# Mutating a minibinder against a phage RNA binding protein

Target, an RNA binding protein from unclassified Caudoviricetes: MFKQGDRVKVVKKHHSHVGAEGTVELVYEDRNTFLVKLDGQESMAGFFGDELELVENRVRLTIEVQGSEDSSFVGGDWTPEEIETLVKFAKLVNKVAQSGLQPRIEISRDGEKIVRWDD

Starting design, a 69-residue minibinder: DEEDVEEKIERRVSELEAKSPDAKGLLEAVLTVYEAVEEAEDDDDDDDEEEEMYETIFDFYEILLRLFQ

Here is the predicted structure of the unmutated complex.
């Protein structure tokens, strides 16, 4: 089952767009039909659910958790919704750490820090 | 007889750490921040701000449960 906003890939063999990725724009669940805006196309194309595969729109992040003696690193792939919560949590942790408590968290995407513990 | 929220989180964190050692630092951060917010709670704090802090902690904890189960 796909919903509006999902990233999907066309997987039907011998389809002219096989392997193309796009975003689900409209959902007709009662007909198992999904209108997808394929990347690089101006108009939407219709697909049945079995012609698509969910492409998890996850972002690779490296999360550094600095403790009192050691740091730990967590690599992971996160959805945009999960990233929103992660960022809120990281800011809360760092707010508490500014009051003299540990731990502290930094978050990086492709080597660029998007949350810093000393801001 | 009833297990409180902190004890439930601690038990679940221990279970997840055994299964997913990569998540250990984040799980420990969840517990540490929960305890710090609880200890800082007093009559001077804004109730709305504290509620948002607890919601953020539990929302993140639920994400970890899904990712590392």
């Amino acid at each position: 089952m796909f919903k509006q906003g999902d990233r999907v890939k066309v997987v039907k063999k011998h389809h002219s767009h096989v392997g193309a990725e796009g975003t689900v724009e409209l959902v007709y669940e009662d007909r198992n039909t999904f209108l997808v805006k394929l990347d690089g196309q101006e108009s939407m194309a219709g697909f049945f659910g079995d012609e698509l595969e969910l492409v998890e729109n996850r972002v690779r992040l490296t999360i550094e958790v600095q403790g009192s003696e050691d740091s730990s690193f967590v690599g992971g792939d996160w959805t945009p919704e999960e990233i929103e919560t992660l960022v809120k949590f990281a800011k809360l942790v760092n707010k508490v750490a500014q009051s003299g408590l540990q731990p502290r968290i930094e978050i990086s995407r492709d080597g660029e820090k998007i949350v810093r513990w000393d801001d | 007889d009833e297990e409180d929220v902190e004890e439930k989180i601690e038990r679940r964190v221990s279970e997840l750490e055994a299964k997913s050692p990569d998540a250990k630092g984040l799980l420990e951060a969840v517990l540490t921040v929960y305890e710090a917010v609880e200890e800082a709670e007093d009559d001077d704090d804004d109730d709305d701000e504290e509620e948002e802090m607890y919601e953020t902690i539990f929302d993140f904890y639920e994400i970890l449960l899904r990712l590392f189960q």

The site combined a helical face of the target, from E82 to V96, with strand residues V65, V74 and W78 and loop residue P103. On the binder's second helix, L26 lay against target V65 and V74, while A29, V30, T32 and V33 together covered target F89, L92, V93 and P103. On its third helix, M53, T56, I57, F60, I63 and L67 ran along the target from L92 to W78.

All structures and outcomes here were computed, not measured, with each outcome reflecting how a structure predictor rated the interface.

## 1. I63V

I63V in the binder was predicted to be deleterious relative to the starting design. Valine still touched target W78, E82 and T85, but contacts elsewhere rearranged, with binder L26 leaving target V74 and binder I57 leaving target L92. The shorter side chain may have filled its space less well.

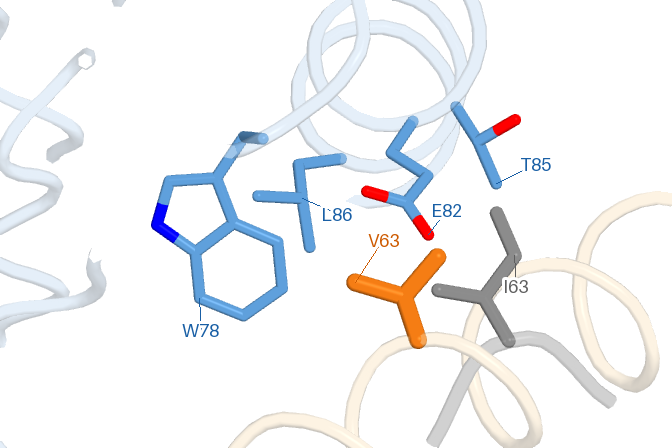
I63V beside target W78, E82, T85 and L86, with the old side chain gray, the new one orange and target residues blue. Only one of the repeated predictions is pictured each time, with dashes for its possible hydrogen bonds; only those that persist from model to model count as bonds in the text.

## 2. E49K

E49K was predicted to be neutral and was not kept. The glutamate, on the third helix, had no stable target partner. Lysine placed a positive charge near target K95, apparently at little cost, perhaps because both side chains are flexible.

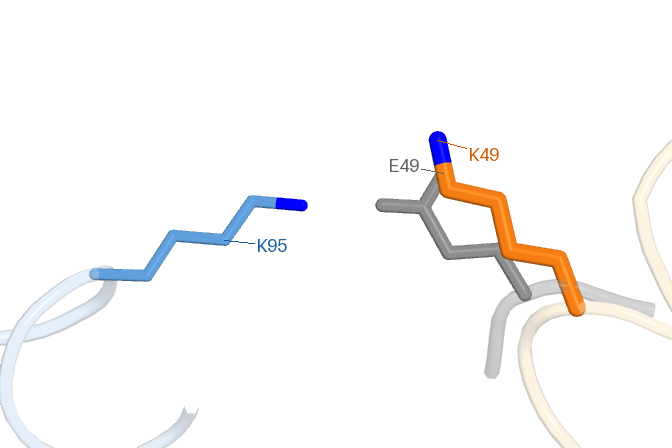
E49K near target K95.

## 3. E49Q and L64Q

The mutant with E49Q and L64Q scored far below the starting design. Neither original residue had a consistent target contact, and the mutant could not be placed reliably, so contacts did not explain the result. Losing a leucine may have disturbed the binder's own packing.

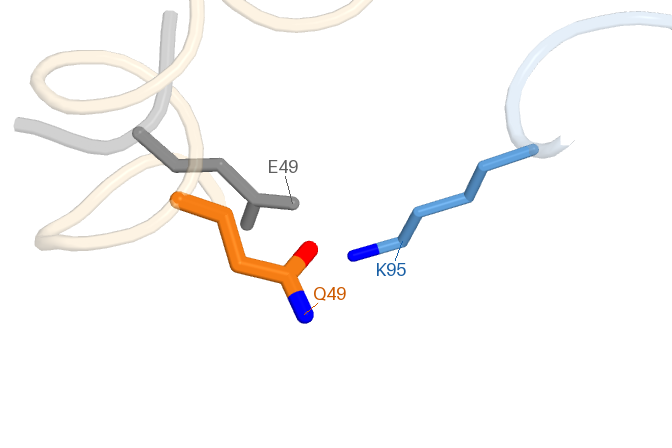
E49Q near target K95.

## 4. E49D and F60L

Together, E49D and F60L had a negative predicted effect. Position 49 remained without a regular partner. Binder F60 had rested among target W78, T85, L86 and F89, and leucine kept all but T85. Losing the broad aromatic ring was a plausible cause, although the mutations were not separated.

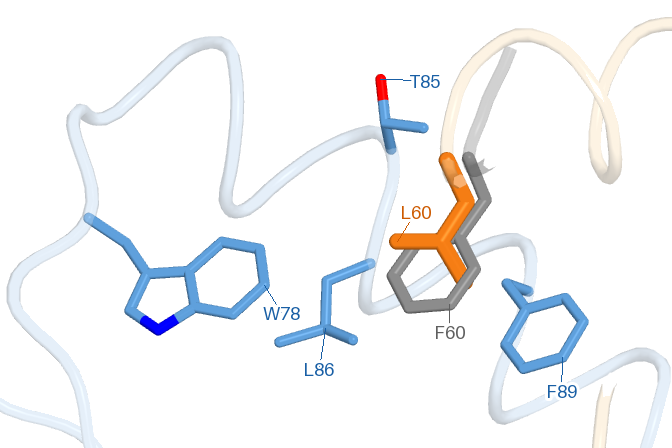
F60L among target W78, T85, L86 and F89.

## 5. I57L and L67P

I57L with L67P was predicted to be severely damaging. Binder I57 had touched target L92, and binder L67 target W78, but the mutant gave no trustworthy pose. Proline lacks the backbone hydrogen that helices use for hydrogen bonding, making it the likelier culprit.

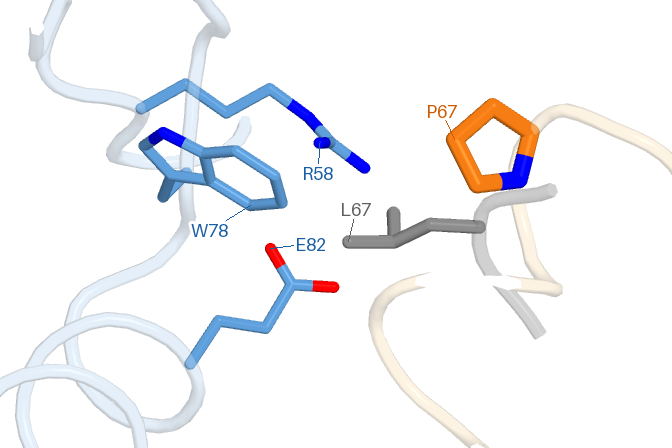
L67P with target R58, W78 and E82.

## 6. A29E and I57D

The A29E and I57D mutant ranked far lower than the starting design. Binder A29 had sat against target F89 and P103, and binder I57 against target L92. No dependable arrangement emerged, possibly because burying carboxylates against nonpolar groups strips away their water without supplying partners.

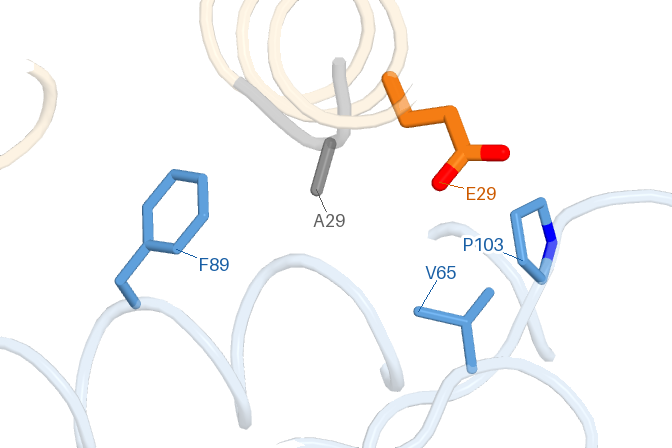
A29E with target V65, F89 and P103.

## 7. F60V

F60V alone scored below the starting design. Valine retained target F89 but no longer reached W78, T85 or L86. This suggested that position 60 needed a large side chain to span the patch.

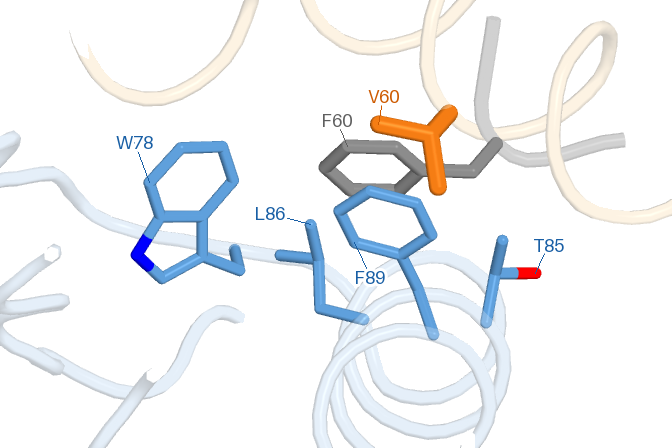
F60V among target W78, T85, L86 and F89.

## 8. P21R and G25I

P21R with G25I was predicted to be advantageous, and this mutant became the best design so far. Both positions lay early in the second helix. Where proline had made no lasting contact, R21 formed a hydrogen bond to the backbone of target F73. Glycine had only grazed target V65 and S72, whereas I25 packed against both and against V74. Binder D22 also gained target V74, while binder L26 left target V65. Either the added nonpolar surface or the hydrogen bond could have helped.

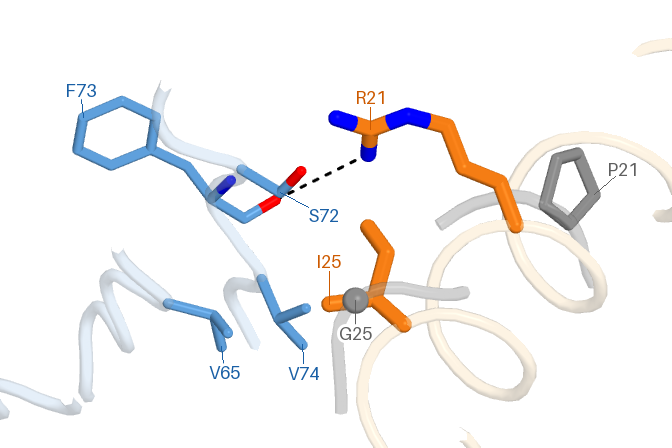
G25I and P21R with target V65, S72, F73 and V74.

## 9. D22I

Added to P21R and G25I, D22I had a strongly negative predicted effect. Position 22 traded target V74 for S71, S72 and F73, and the binder shifted. Binder I25 and L26 both lost target V74, and I25 also lost target S72. The new contacts seemed to come at the expense of more useful ones.

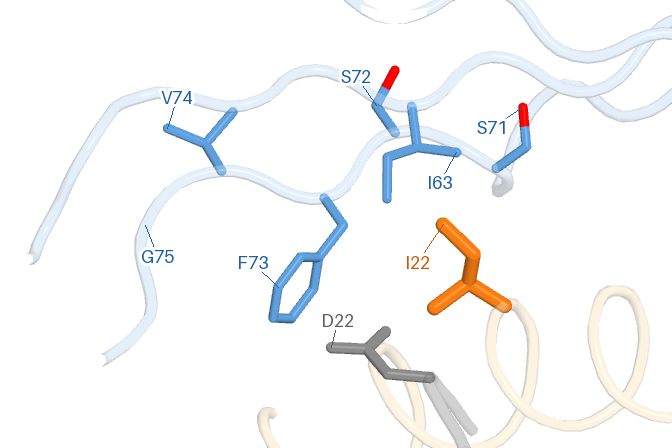
D22I with target S71, S72, F73 and V74.

## 10. D59P and F60P

D59P with F60P ranked far lower than the best design so far. Binder D59 had only brushed target T85, while F60 had spanned target W78, T85, L86 and F89. The mutant's placement was uncertain. Consecutive prolines probably disrupted the third helix, besides removing the ring.

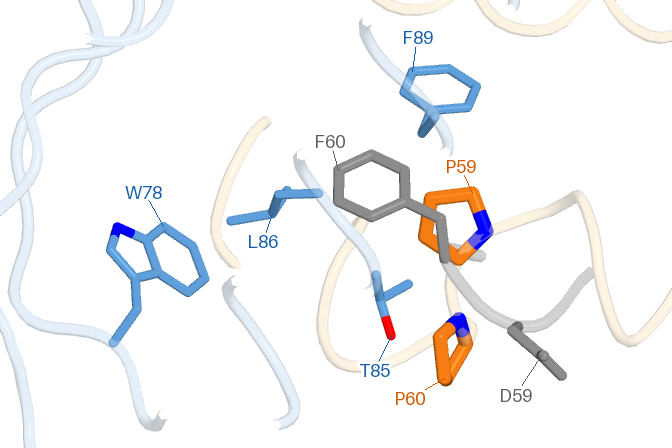
F60P and D59P with target W78, T85, L86 and F89.

## 11. L26K

L26K was predicted to be highly deleterious. Leucine had lain against target V74, and with lysine no reliable complex was obtained. A charged group was probably a poor match for this hydrophobic part of the target's strands.

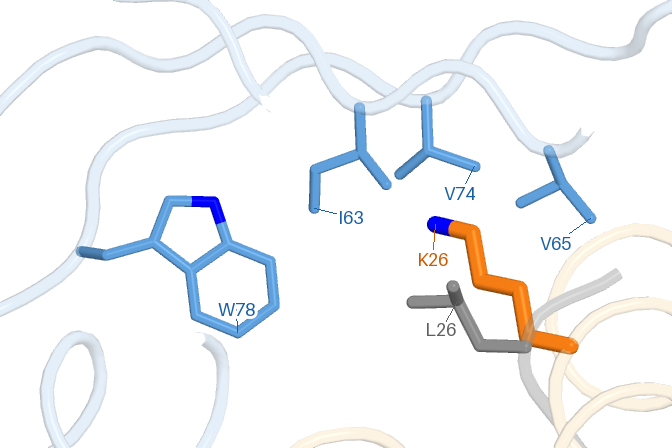
L26K laid onto the earlier design's pose, with target I63, V65, V74 and W78.

## 12. V33N

V33N scored far below the best design so far. Asparagine kept valine's contacts with target L92 and V93 and added F89, although binder A29 lost F89. Touching a surface is not the same as suiting it: the polar amide probably lacked hydrogen-bond partners among these nonpolar side chains.

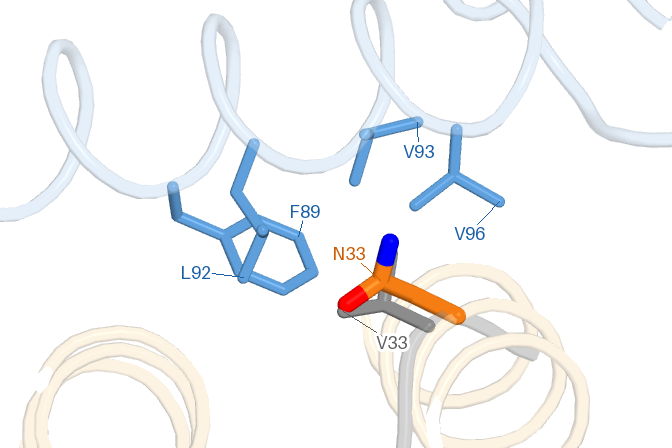
V33N with target F89, L92, V93 and V96.

## 13. I25W

The predicted effect of I25W was strongly negative. Isoleucine had met target V65, S72 and V74, but tryptophan kept only V65. Farther away, binder F60 lost target W78 and T85, suggesting that the bulky ring had changed how the binder sat.

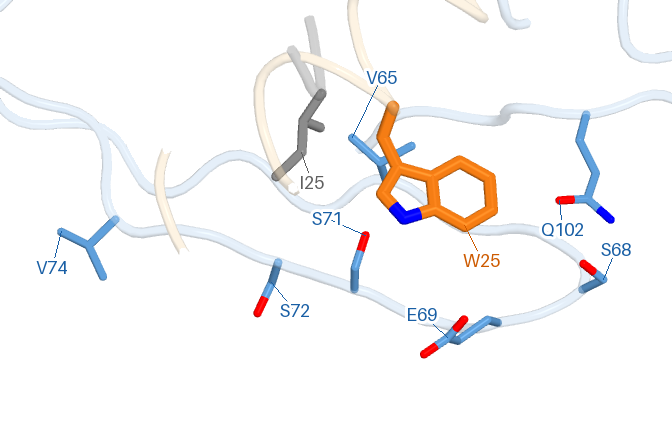
I25W with nearby target residues including V65, S72 and V74.

## 14. R11E

R11E was predicted to be tolerated, ranking about level with the best design so far, and was not carried forward. Neither residue engaged the target consistently from this spot on the first helix, which probably explained the indifference to a charge reversal.

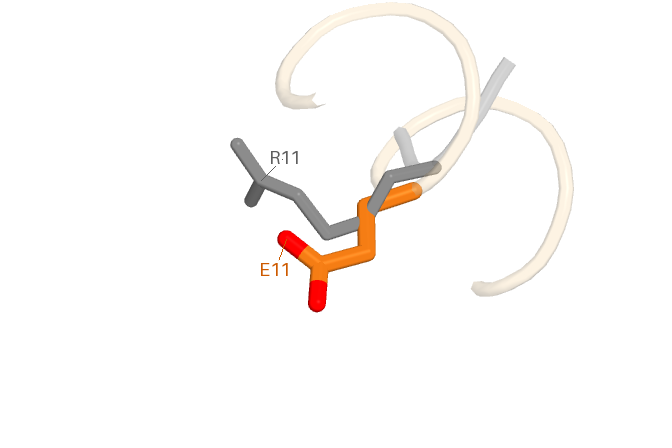
R11E, with the old binder laid onto the new pose and no target residue close enough to draw.

## 15. F60I

F60I was predicted to be very damaging. Isoleucine held target T85, L86 and F89 but lost W78. That small difference hardly explained so large a drop, though a branched side chain may have fitted less closely than a flat ring.

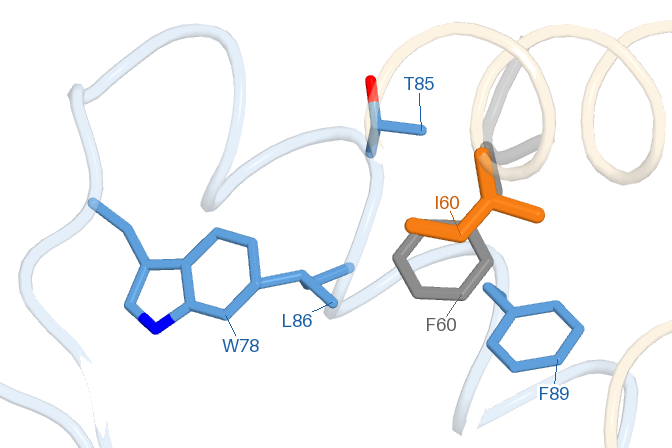
F60I among target W78, T85, L86 and F89.

## 16. L67R

L67R was predicted to be beneficial and joined P21R and G25I in the best design so far. Near the end of the third helix, leucine had simply leaned on target W78. Arginine preserved that contact and added a salt bridge to target E82 and a hydrogen bond to the backbone of target D77. Its long stem and charged tip appeared to suit this partly polar edge, outweighing the nearby positive charge of target R58 and the loss of contact between binder F60 and target W78.

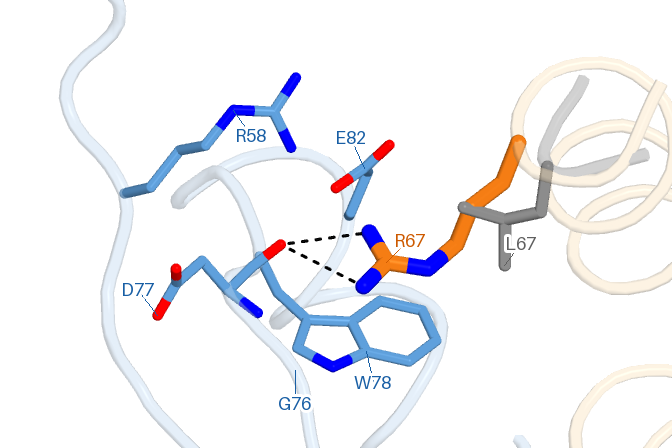
L67R with target R58, G76, D77, W78 and E82.

## 17. A29P and A36V

The A29P and A36V mutant ranked lower than the best design so far. Position 29 kept target F89 and added V65, V93 and P103, while V36 settled against target V96, which alanine had scarcely reached. Binder F60 lost target T85. Strain from a proline within the second helix may have outweighed the extra packing, but neither mutation was tested alone.

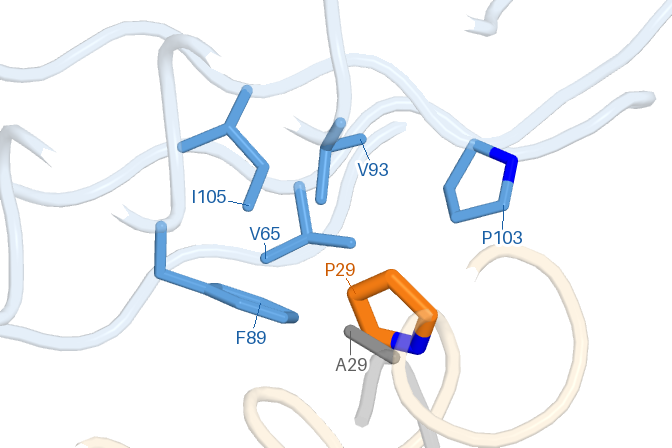
A29P with target V65, F89, V93, P103 and I105.

## 18. I25L and F60L

Combining I25L with F60L was predicted to be strongly deleterious. Position 25 lost target V65 and V74, keeping only S72, and position 60 lost target T85. Leucine and isoleucine are the same size, so the changed contacts at 25 hinted that shape mattered, although F60L could have shared the blame.

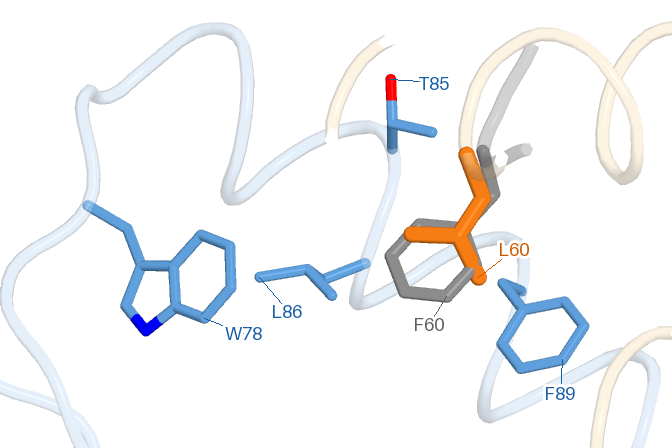
F60L among target W78, T85, L86 and F89.

## 19. D59T and F60L

D59T with F60L scored below the best design so far. Threonine pressed against target T85, which aspartate had only skimmed, and L60 retained target T85, L86 and F89. Binder T56 lost target L92, while other contacts formed. The contacts offered no clear explanation, but every mutant that replaced F60 had ranked lower.

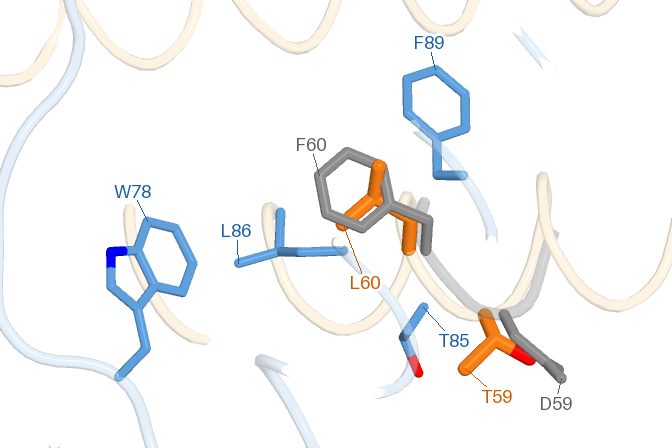
F60L and D59T with target W78, T85, L86 and F89.

## The final design and the target's preferences

The best design overall carried P21R, G25I and L67R: DEEDVEEKIERRVSELEAKSRDAKILLEAVLTVYEAVEEAEDDDDDDDEEEEMYETIFDFYEILLRRFQ

It scored far above the starting design, with a confidently predicted interface. In this model binder E49 formed a salt bridge with target K95, while the earlier hydrogen bond from binder R21 was not among the contacts.

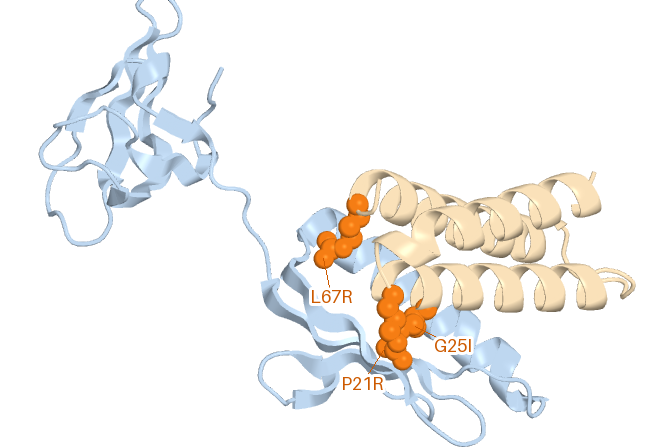
The final complex, with the target pale blue, the binder pale orange and side chains that differ from the start as orange spheres.

The predictions favored a hydrophobic interface carried by two binder helices. On the second, they preferred isoleucine at 25 against target V65, S72 and V74, leucine at 26 beside target V74, and nonpolar valine at 33 against target L92 and V93. Aspartate fared better than isoleucine at 22. Arginine at 21 and small alanine at 29 were supported only by paired mutations.

On the third helix, they favored phenylalanine at 60 against target T85, L86 and F89, and isoleucine over valine at 63. At the edge they favored arginine at 67, which could pack against target W78 while reaching target E82 and the D77 backbone. Charge reversals at binder positions 11 and 49 made little predicted difference.

The predictions argued against charged or polar groups in the hydrophobic center, prolines within the contacting helices, smaller aliphatic residues at 60 and an oversized ring at 25. They favored added contacts only where shape and chemistry appeared to match the target.